Q: The target is a nuclear pore complex subunit from Bacteroidota.

Target sequence: MKEFTLNRDKTTPMVSFDPLKGLLEIKGSSIPEDSHKFYQPLLSWVEEYIALFPPSITINLQFDYLNTSSSKWILKILQMLATYHHNKKCVKFNWYYDEQDIHDTGHYYQSLLDVEFNFIEYR

Starting nanobody, numbered sequentially along the chain: QVQLQESGGGLVMTGGSLRLSCAVSGRTISSLSTAWFRQAPGKEREFVSGMVGRNGNTYSADSVKDRFTISRDKTKNTVYLQMNSLKPEDTAVYYCAALLQEYDEEYGYYYVSIYWGQGTQVTVSS

The predicted pose of the binder on its target:
Amino acid sequence: MKEFTLNRDKTTPMVSFDPLKGLLEIKGSSIPEDSHKFYQPLLSWVEEYIALFPPSITINLQFDYLNTSSSKWILKILQMLATYHHNKKCVKFNWYYDEQDIHDTGHYYQSLLDVEFNFIEYR
Amino acid sequence: QVQLQESGGGLVMTGGSLRLSCAVSGRTISSLSTAWFRQAPGKEREFVSGMVGRNGNTYSADSVKDRFTISRDKTKNTVYLQMNSLKPEDTAVYYCAALLQEYDEEYGYYYVSIYWGQGTQVTVSS
């Protein structure tokens, strides 16, 4: 399975999904004009990846800003990983934050998904 | 509940061929991602070949990618592993696995469930 990479842009985050390392990263600001167009490939990649029964996954999320439509897409991706985790106990969720609003969003996701996030303050 | 039953294992000579079957009940295989794993004595279970349910894409381990082919028959609700050019190192118990991914509109969640068969023995003699 091929890795998936996107460079950071003005309105979209950097994406780096490495299937060999089991390392999934999304970093930056997310305010895409068309959130479906941006996120559907990411969701499809993750869906395909977990169908290979990966033994471990680490997901690193570091948002500068996350608009409402993007937050719904991130929730879809995290829900898929969380339910896979409940079956195999093999996913690490790392939530990076430098301000309270982002920290609060991570805690909201953790509560909804019933998984443990590792919260990492930076700067 | 999804149930998986493997069959088609047995004894085969080096260079021979064998087709494994995995009969699926409880759900249609078009809604499932499926895979074959194997476990040789004293070794960890390893991925052999898989098929993504949504798009039918297939993936195989490098050690088998030119010799083994995963397929499915939706009318029989069955997944197959065609094994060609068999080698003694292919000797193992072969397991069928299924992964169900559903979106629950009521709660807004994706559910992932994993199901395993009980295995079928493949023995390759020289």

A: Every structure and binding outcome here is a computational prediction, not a measurement.

Q: Is binding enhanced by the first round's edits, L99E and I114S?

A: No, predicted binding is greatly diminished. Both original CDR3 residues rest against the target's F53 and Y84, and the variant has no reliable placement. Polar replacements probably suit that aromatic surface poorly.

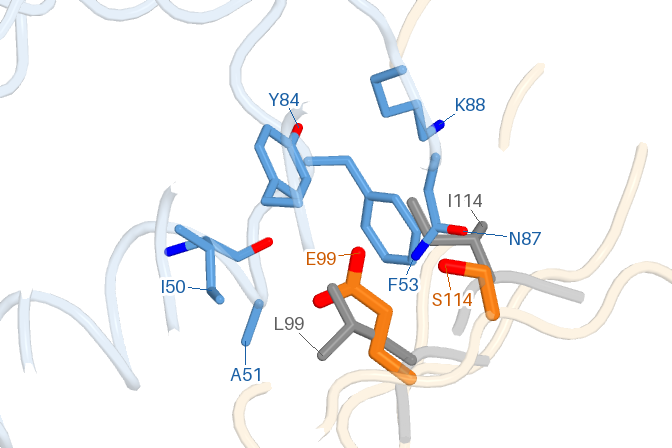
L99E and I114S, with old side chains gray, new ones orange and target residues, including F53 and Y84, blue. Throughout, dashed lines are the polar contacts of just the one model drawn; only those that persist from model to model count as bonds in the text.

Q: Do A98L and Y109I make the binder stickier?

A: No, it is modelled as far less sticky. In CDR3, A98 grazes target F53 and Y109 lies against target Q79. Leucine may crowd its neighbours, but without a dependable complex, neither edit can be singled out.

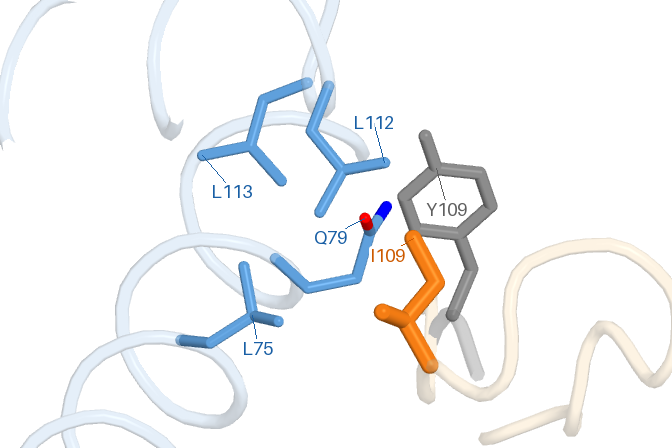
Y109I near target L75 and Q79.

Q: Where does Q101Y with V112H stand against the template, the best design so far?

A: Far behind in the prediction. CDR3's Q101 hydrogen-bonds to the backbone of target E47, while V112 nestles against target T83 and Y84. The variant's position is uncertain; the rings may be too bulky.

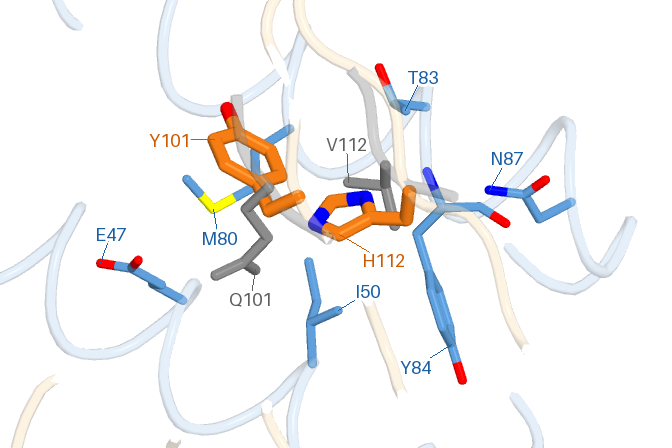
Q101Y and V112H near target E47, T83 and Y84.

Q: Should G108D with Y110I be avoided?

A: No, it boosts predicted binding and becomes the template. In CDR3, G108 only brushes target Q79, whereas aspartate forms a salt bridge with target K76. Y110 touches target L43, Q79 and M80; isoleucine keeps just M80. Binder V52 also loses contact with target E48. The charge pair may outweigh these losses, though neither edit is tested alone.

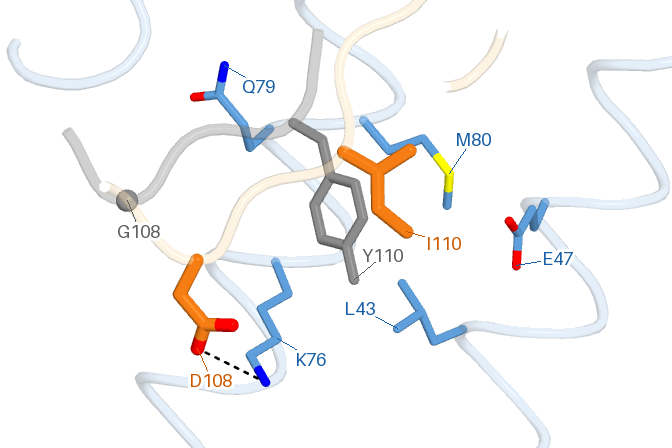
G108D and Y110I near target K76, Q79 and M80.

Q: Would A35W and A98F hurt binding?

A: Yes, they are predicted to hurt badly. A35 in CDR1 touches target F53, and A98 skims it. No convincing complex emerges, perhaps because large rings fill the space F53 needs.

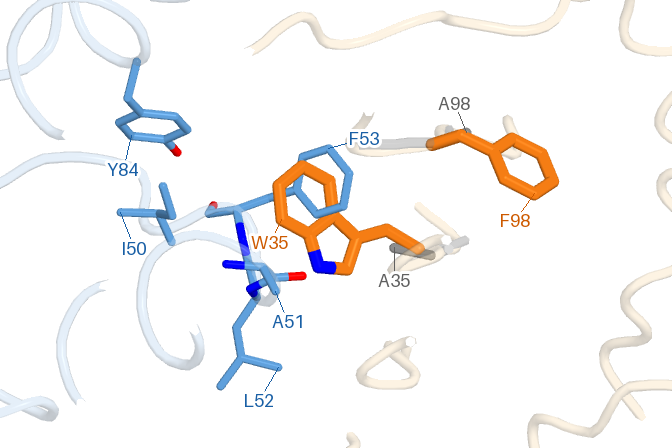
A35W and A98F, overlaid on the template's pose, near target F53.

Q: Is binding enhanced by V52K with I114N?

A: No, computed binding falls sharply, with no settled arrangement. CDR2's V52 contacts target A51 and L52, while I114 meets target F53, Y84, N87 and K88. Charged or polar replacements plausibly spoil this largely hydrophobic packing.

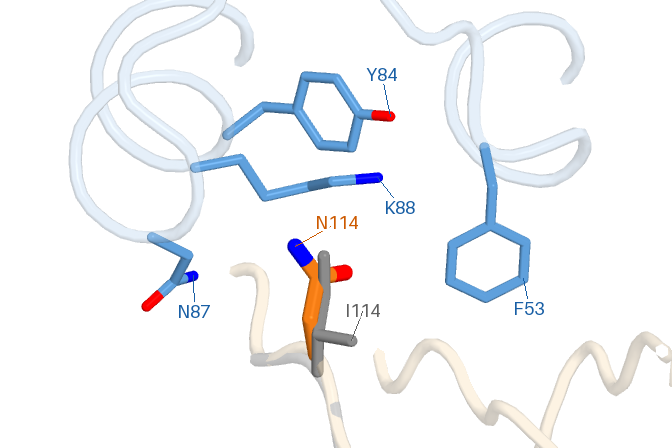
I114N near target F53, Y84, N87 and K88.

Q: Do L99F and D108E make it stickier?

A: No, far less sticky, by prediction. L99 fits against target A51, F53 and Y84, and D108 pairs with target K76. Both edits keep the chemistry but add size, so fit may matter, though the new contacts are unresolved.

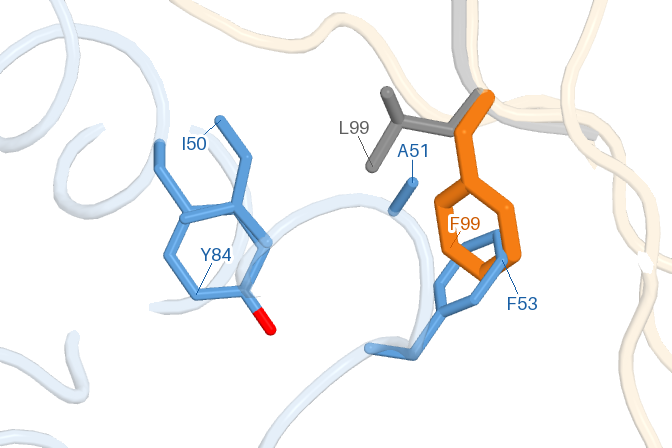
L99F, overlaid on the template's pose, near target A51, F53 and Y84.

Q: Where does A97Y with V112S stand?

A: Far behind the template, as modelled, and without a trustworthy placement. CDR3's A97 touches target F53; V112 contacts target I50, T83 and Y84. Tyrosine could crowd the first site, and serine could underfill the second.

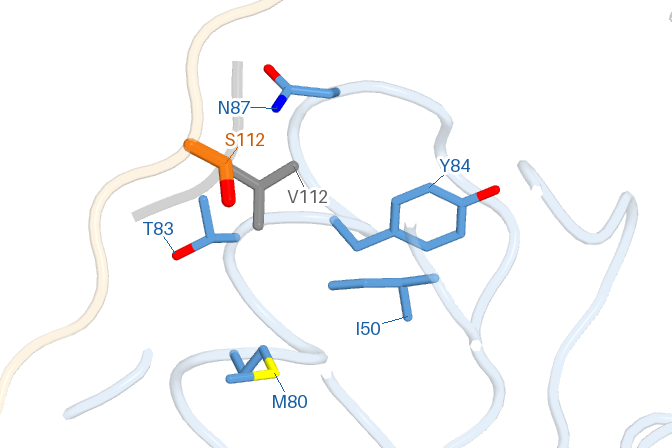
V112S near target I50, T83 and Y84.

Q: Should this round's combination of V52T, D108G and Y111L be avoided?

A: Yes, expected binding drops steeply. It adds polarity beside target A51 and L52, removes the charge paired with target K76, and replaces a CDR3 ring lying on target T83. The complex is too uncertain to show which matters.

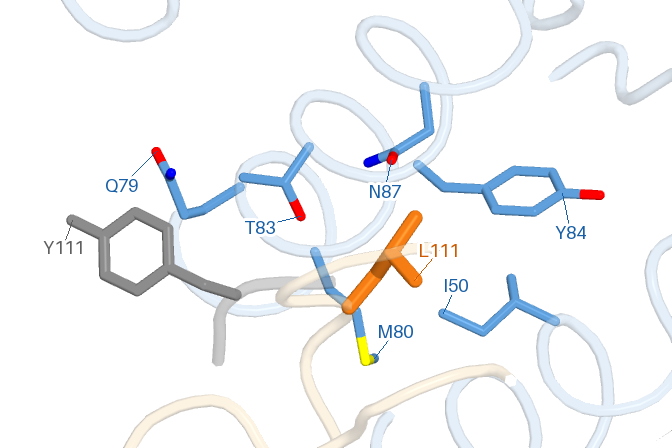
Y111L, overlaid on the template's pose, near target T83.

Q: Would L99Y and I114G hurt?

A: Yes, severely, the prediction says, leaving no clear binding mode. Both positions normally cover target F53 and Y84. Tyrosine may overfill one spot while glycine empties the other.

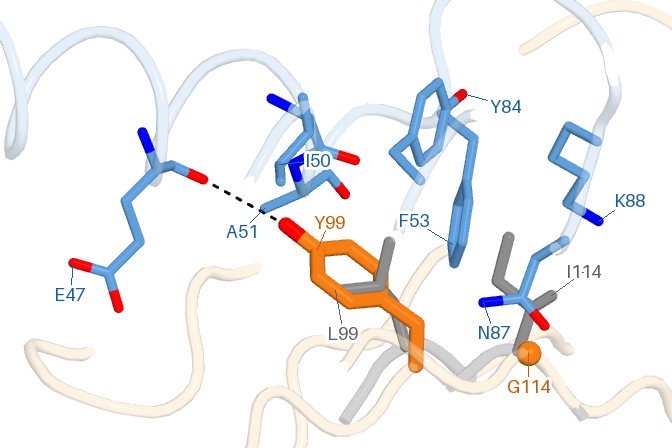
L99Y and I114G near target F53 and Y84.

Q: Is binding enhanced by S33Y with V52Y?

A: No, predicted binding is much diminished. S33 in CDR1 and V52 both sit against target A51. The variant cannot be placed reliably, possibly because two tyrosines will not fit so close to that helix.

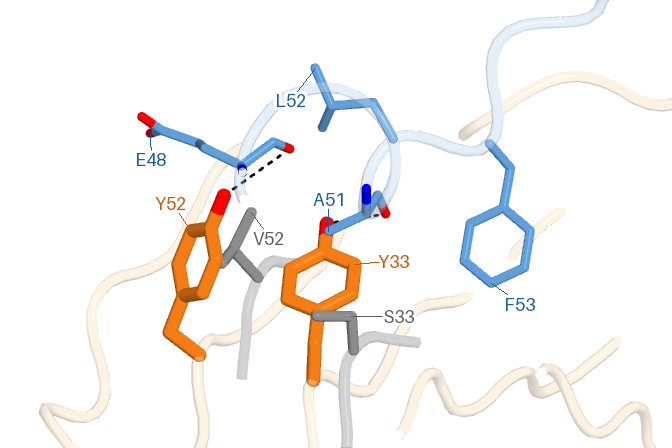
S33Y and V52Y near target A51 and L52.

Q: Do Q101V and Y111R make the binder stickier?

A: Yes, it is modelled as stickier and becomes the template. Valine trades glutamine's hydrogen bond to target E47 and contact with target I50 for packing against E47. Arginine only grazes target T83, where tyrosine rests. The benefit may be indirect: binder Y103 gains a hydrogen bond to target E47, and binder I110 gains contact with target K76 and a backbone hydrogen bond to target Q79.

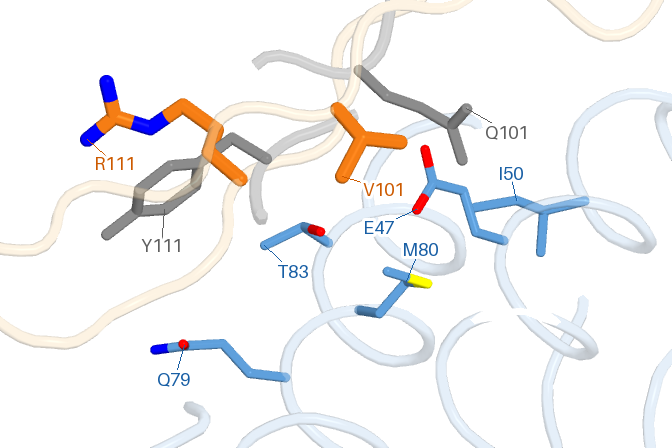
Q101V and Y111R near target E47 and T83.

Q: Where do A97I, L99D and V101T leave it?

A: Far behind the template in predicted binding, with no credible complex. A97 meets target F53, L99 meets target I50, F53 and Y84, and V101 meets target E47. Burying aspartate's charge is a plausible cost, but the other edits may contribute.

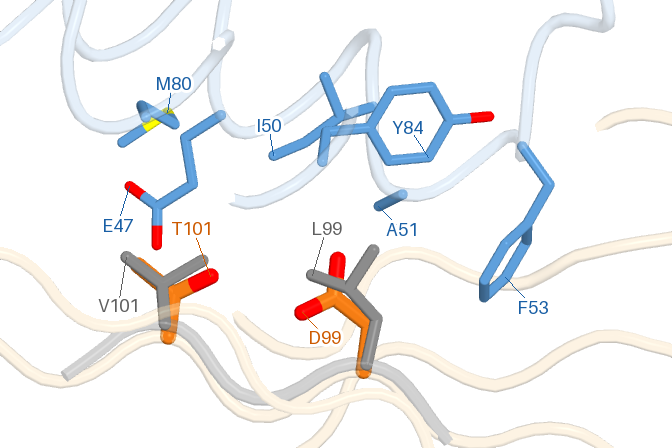
L99D and V101T near target E47, F53 and Y84.

Q: Should A98G with L99I be avoided?

A: Yes, computed binding drops. Position 98 skims target F53 either way, and isoleucine keeps leucine's partners while adding target A51. These contacts don't explain the decline.

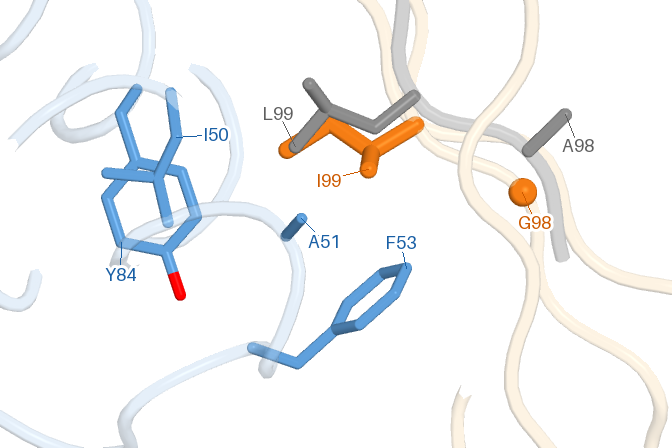
A98G and L99I near target A51, F53 and Y84.

Q: Would R54S and I110Y hurt?

A: No, no real effect is predicted, so the template stays. In CDR2, serine loses arginine's salt bridge to target E48 and hydrogen bond to the backbone of target S44. Tyrosine keeps target L43 and M80 but loses K76 and Q79, and binder Y103 loses its bond to target E47. The contacts don't reveal why these losses are tolerated.

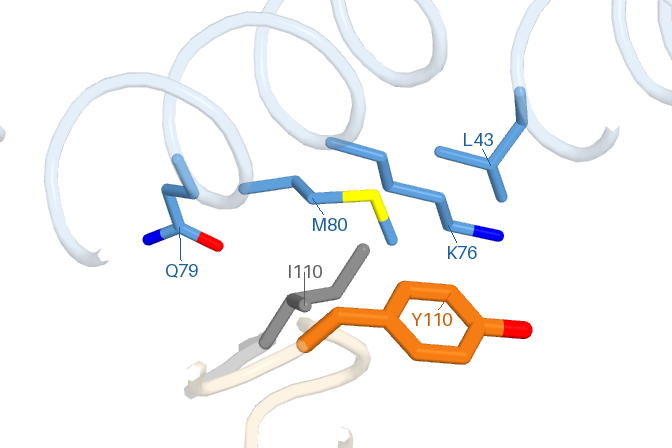
I110Y near target L43, K76, Q79 and M80.

Q: Is binding enhanced by S33V with D108F?

A: No, it is predicted to be greatly diminished. S33 touches target A51, while D108 by now only brushes target K76 and Q79. Added bulk or lost polarity might be responsible, but the variant's contacts are uncertain.

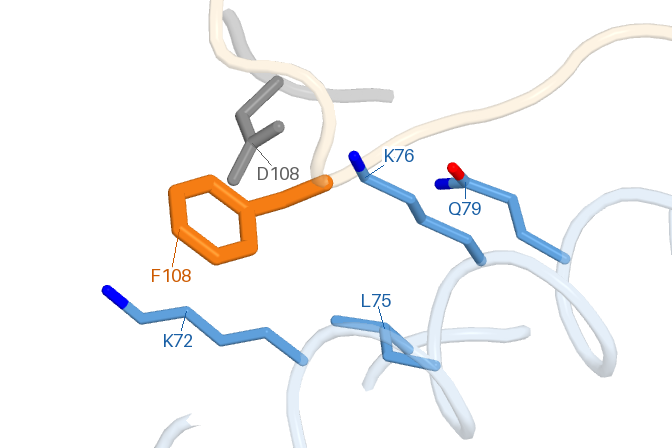
D108F, overlaid on the template's pose, near target K76 and Q79.

Q: Do G53A, R54S and Y109F make it stickier?

A: Yes, stickier in the prediction, and all three are kept. CDR2 position 53 has no lasting target contact before or after. Serine again gives up arginine's bonds to target S44 and E48, and phenylalanine touches target Q79 more lightly than tyrosine does. The contacts leave this gain unexplained.

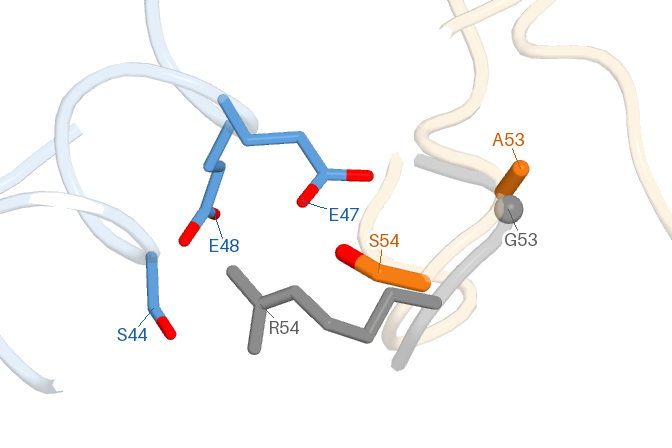
G53A and R54S near target S44, E47 and E48.

Q: Which design is best overall?

A: That last template, predicted to bind far better than the start. It carries G53A, R54S, Q101V, G108D, Y109F, Y110I and Y111R.

Final sequence: QVQLQESGGGLVMTGGSLRLSCAVSGRTISSLSTAWFRQAPGKEREFVSGMVASNGNTYSADSVKDRFTISRDKTKNTVYLQMNSLKPEDTAVYYCAALLVEYDEEYDFIRVSIYWGQGTQVTVSS

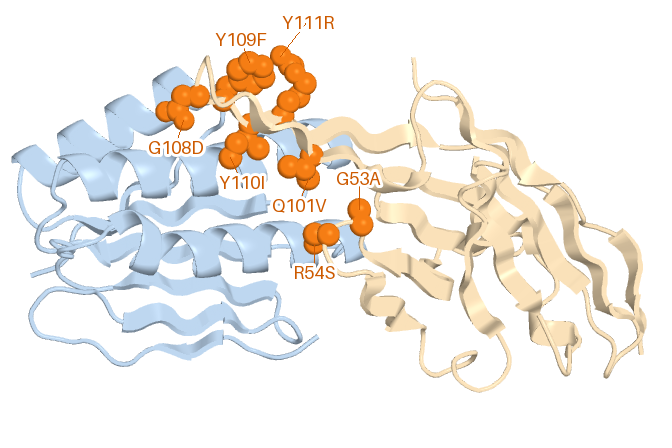
The final complex, with the target pale blue, the binder pale orange and changed side chains as orange spheres.

Q: What does this target want from a binder?

A: The predictions favor medium-sized aliphatic side chains in CDR3. Binder L99 and I114 cover target F53 and Y84, V112 fits against target I50, M80, T83 and Y84, and I110 reaches target L43, K76 and M80. Backbone hydrogen bonds from binder positions 110, 112 and 114 fasten the loop along target Q79, T83 and N87.

Small binder residues S33, A35 and A97, together with V52 and framework F37, accommodate target A51 and F53. The acidic patch takes neutral hydrogen-bond donors: binder N55, N57 and Y59 for target E48, and binder Y103 for target E47, which binder V101 also touches. The best design has no predicted salt bridge.

The predictions disfavor combinations that enlarge binder positions 33, 35, 97 or 98, put polar side chains at 52, 112 or 114, or replace L99, even conservatively. Because every round combines edits, these preferences for individual positions remain inferences.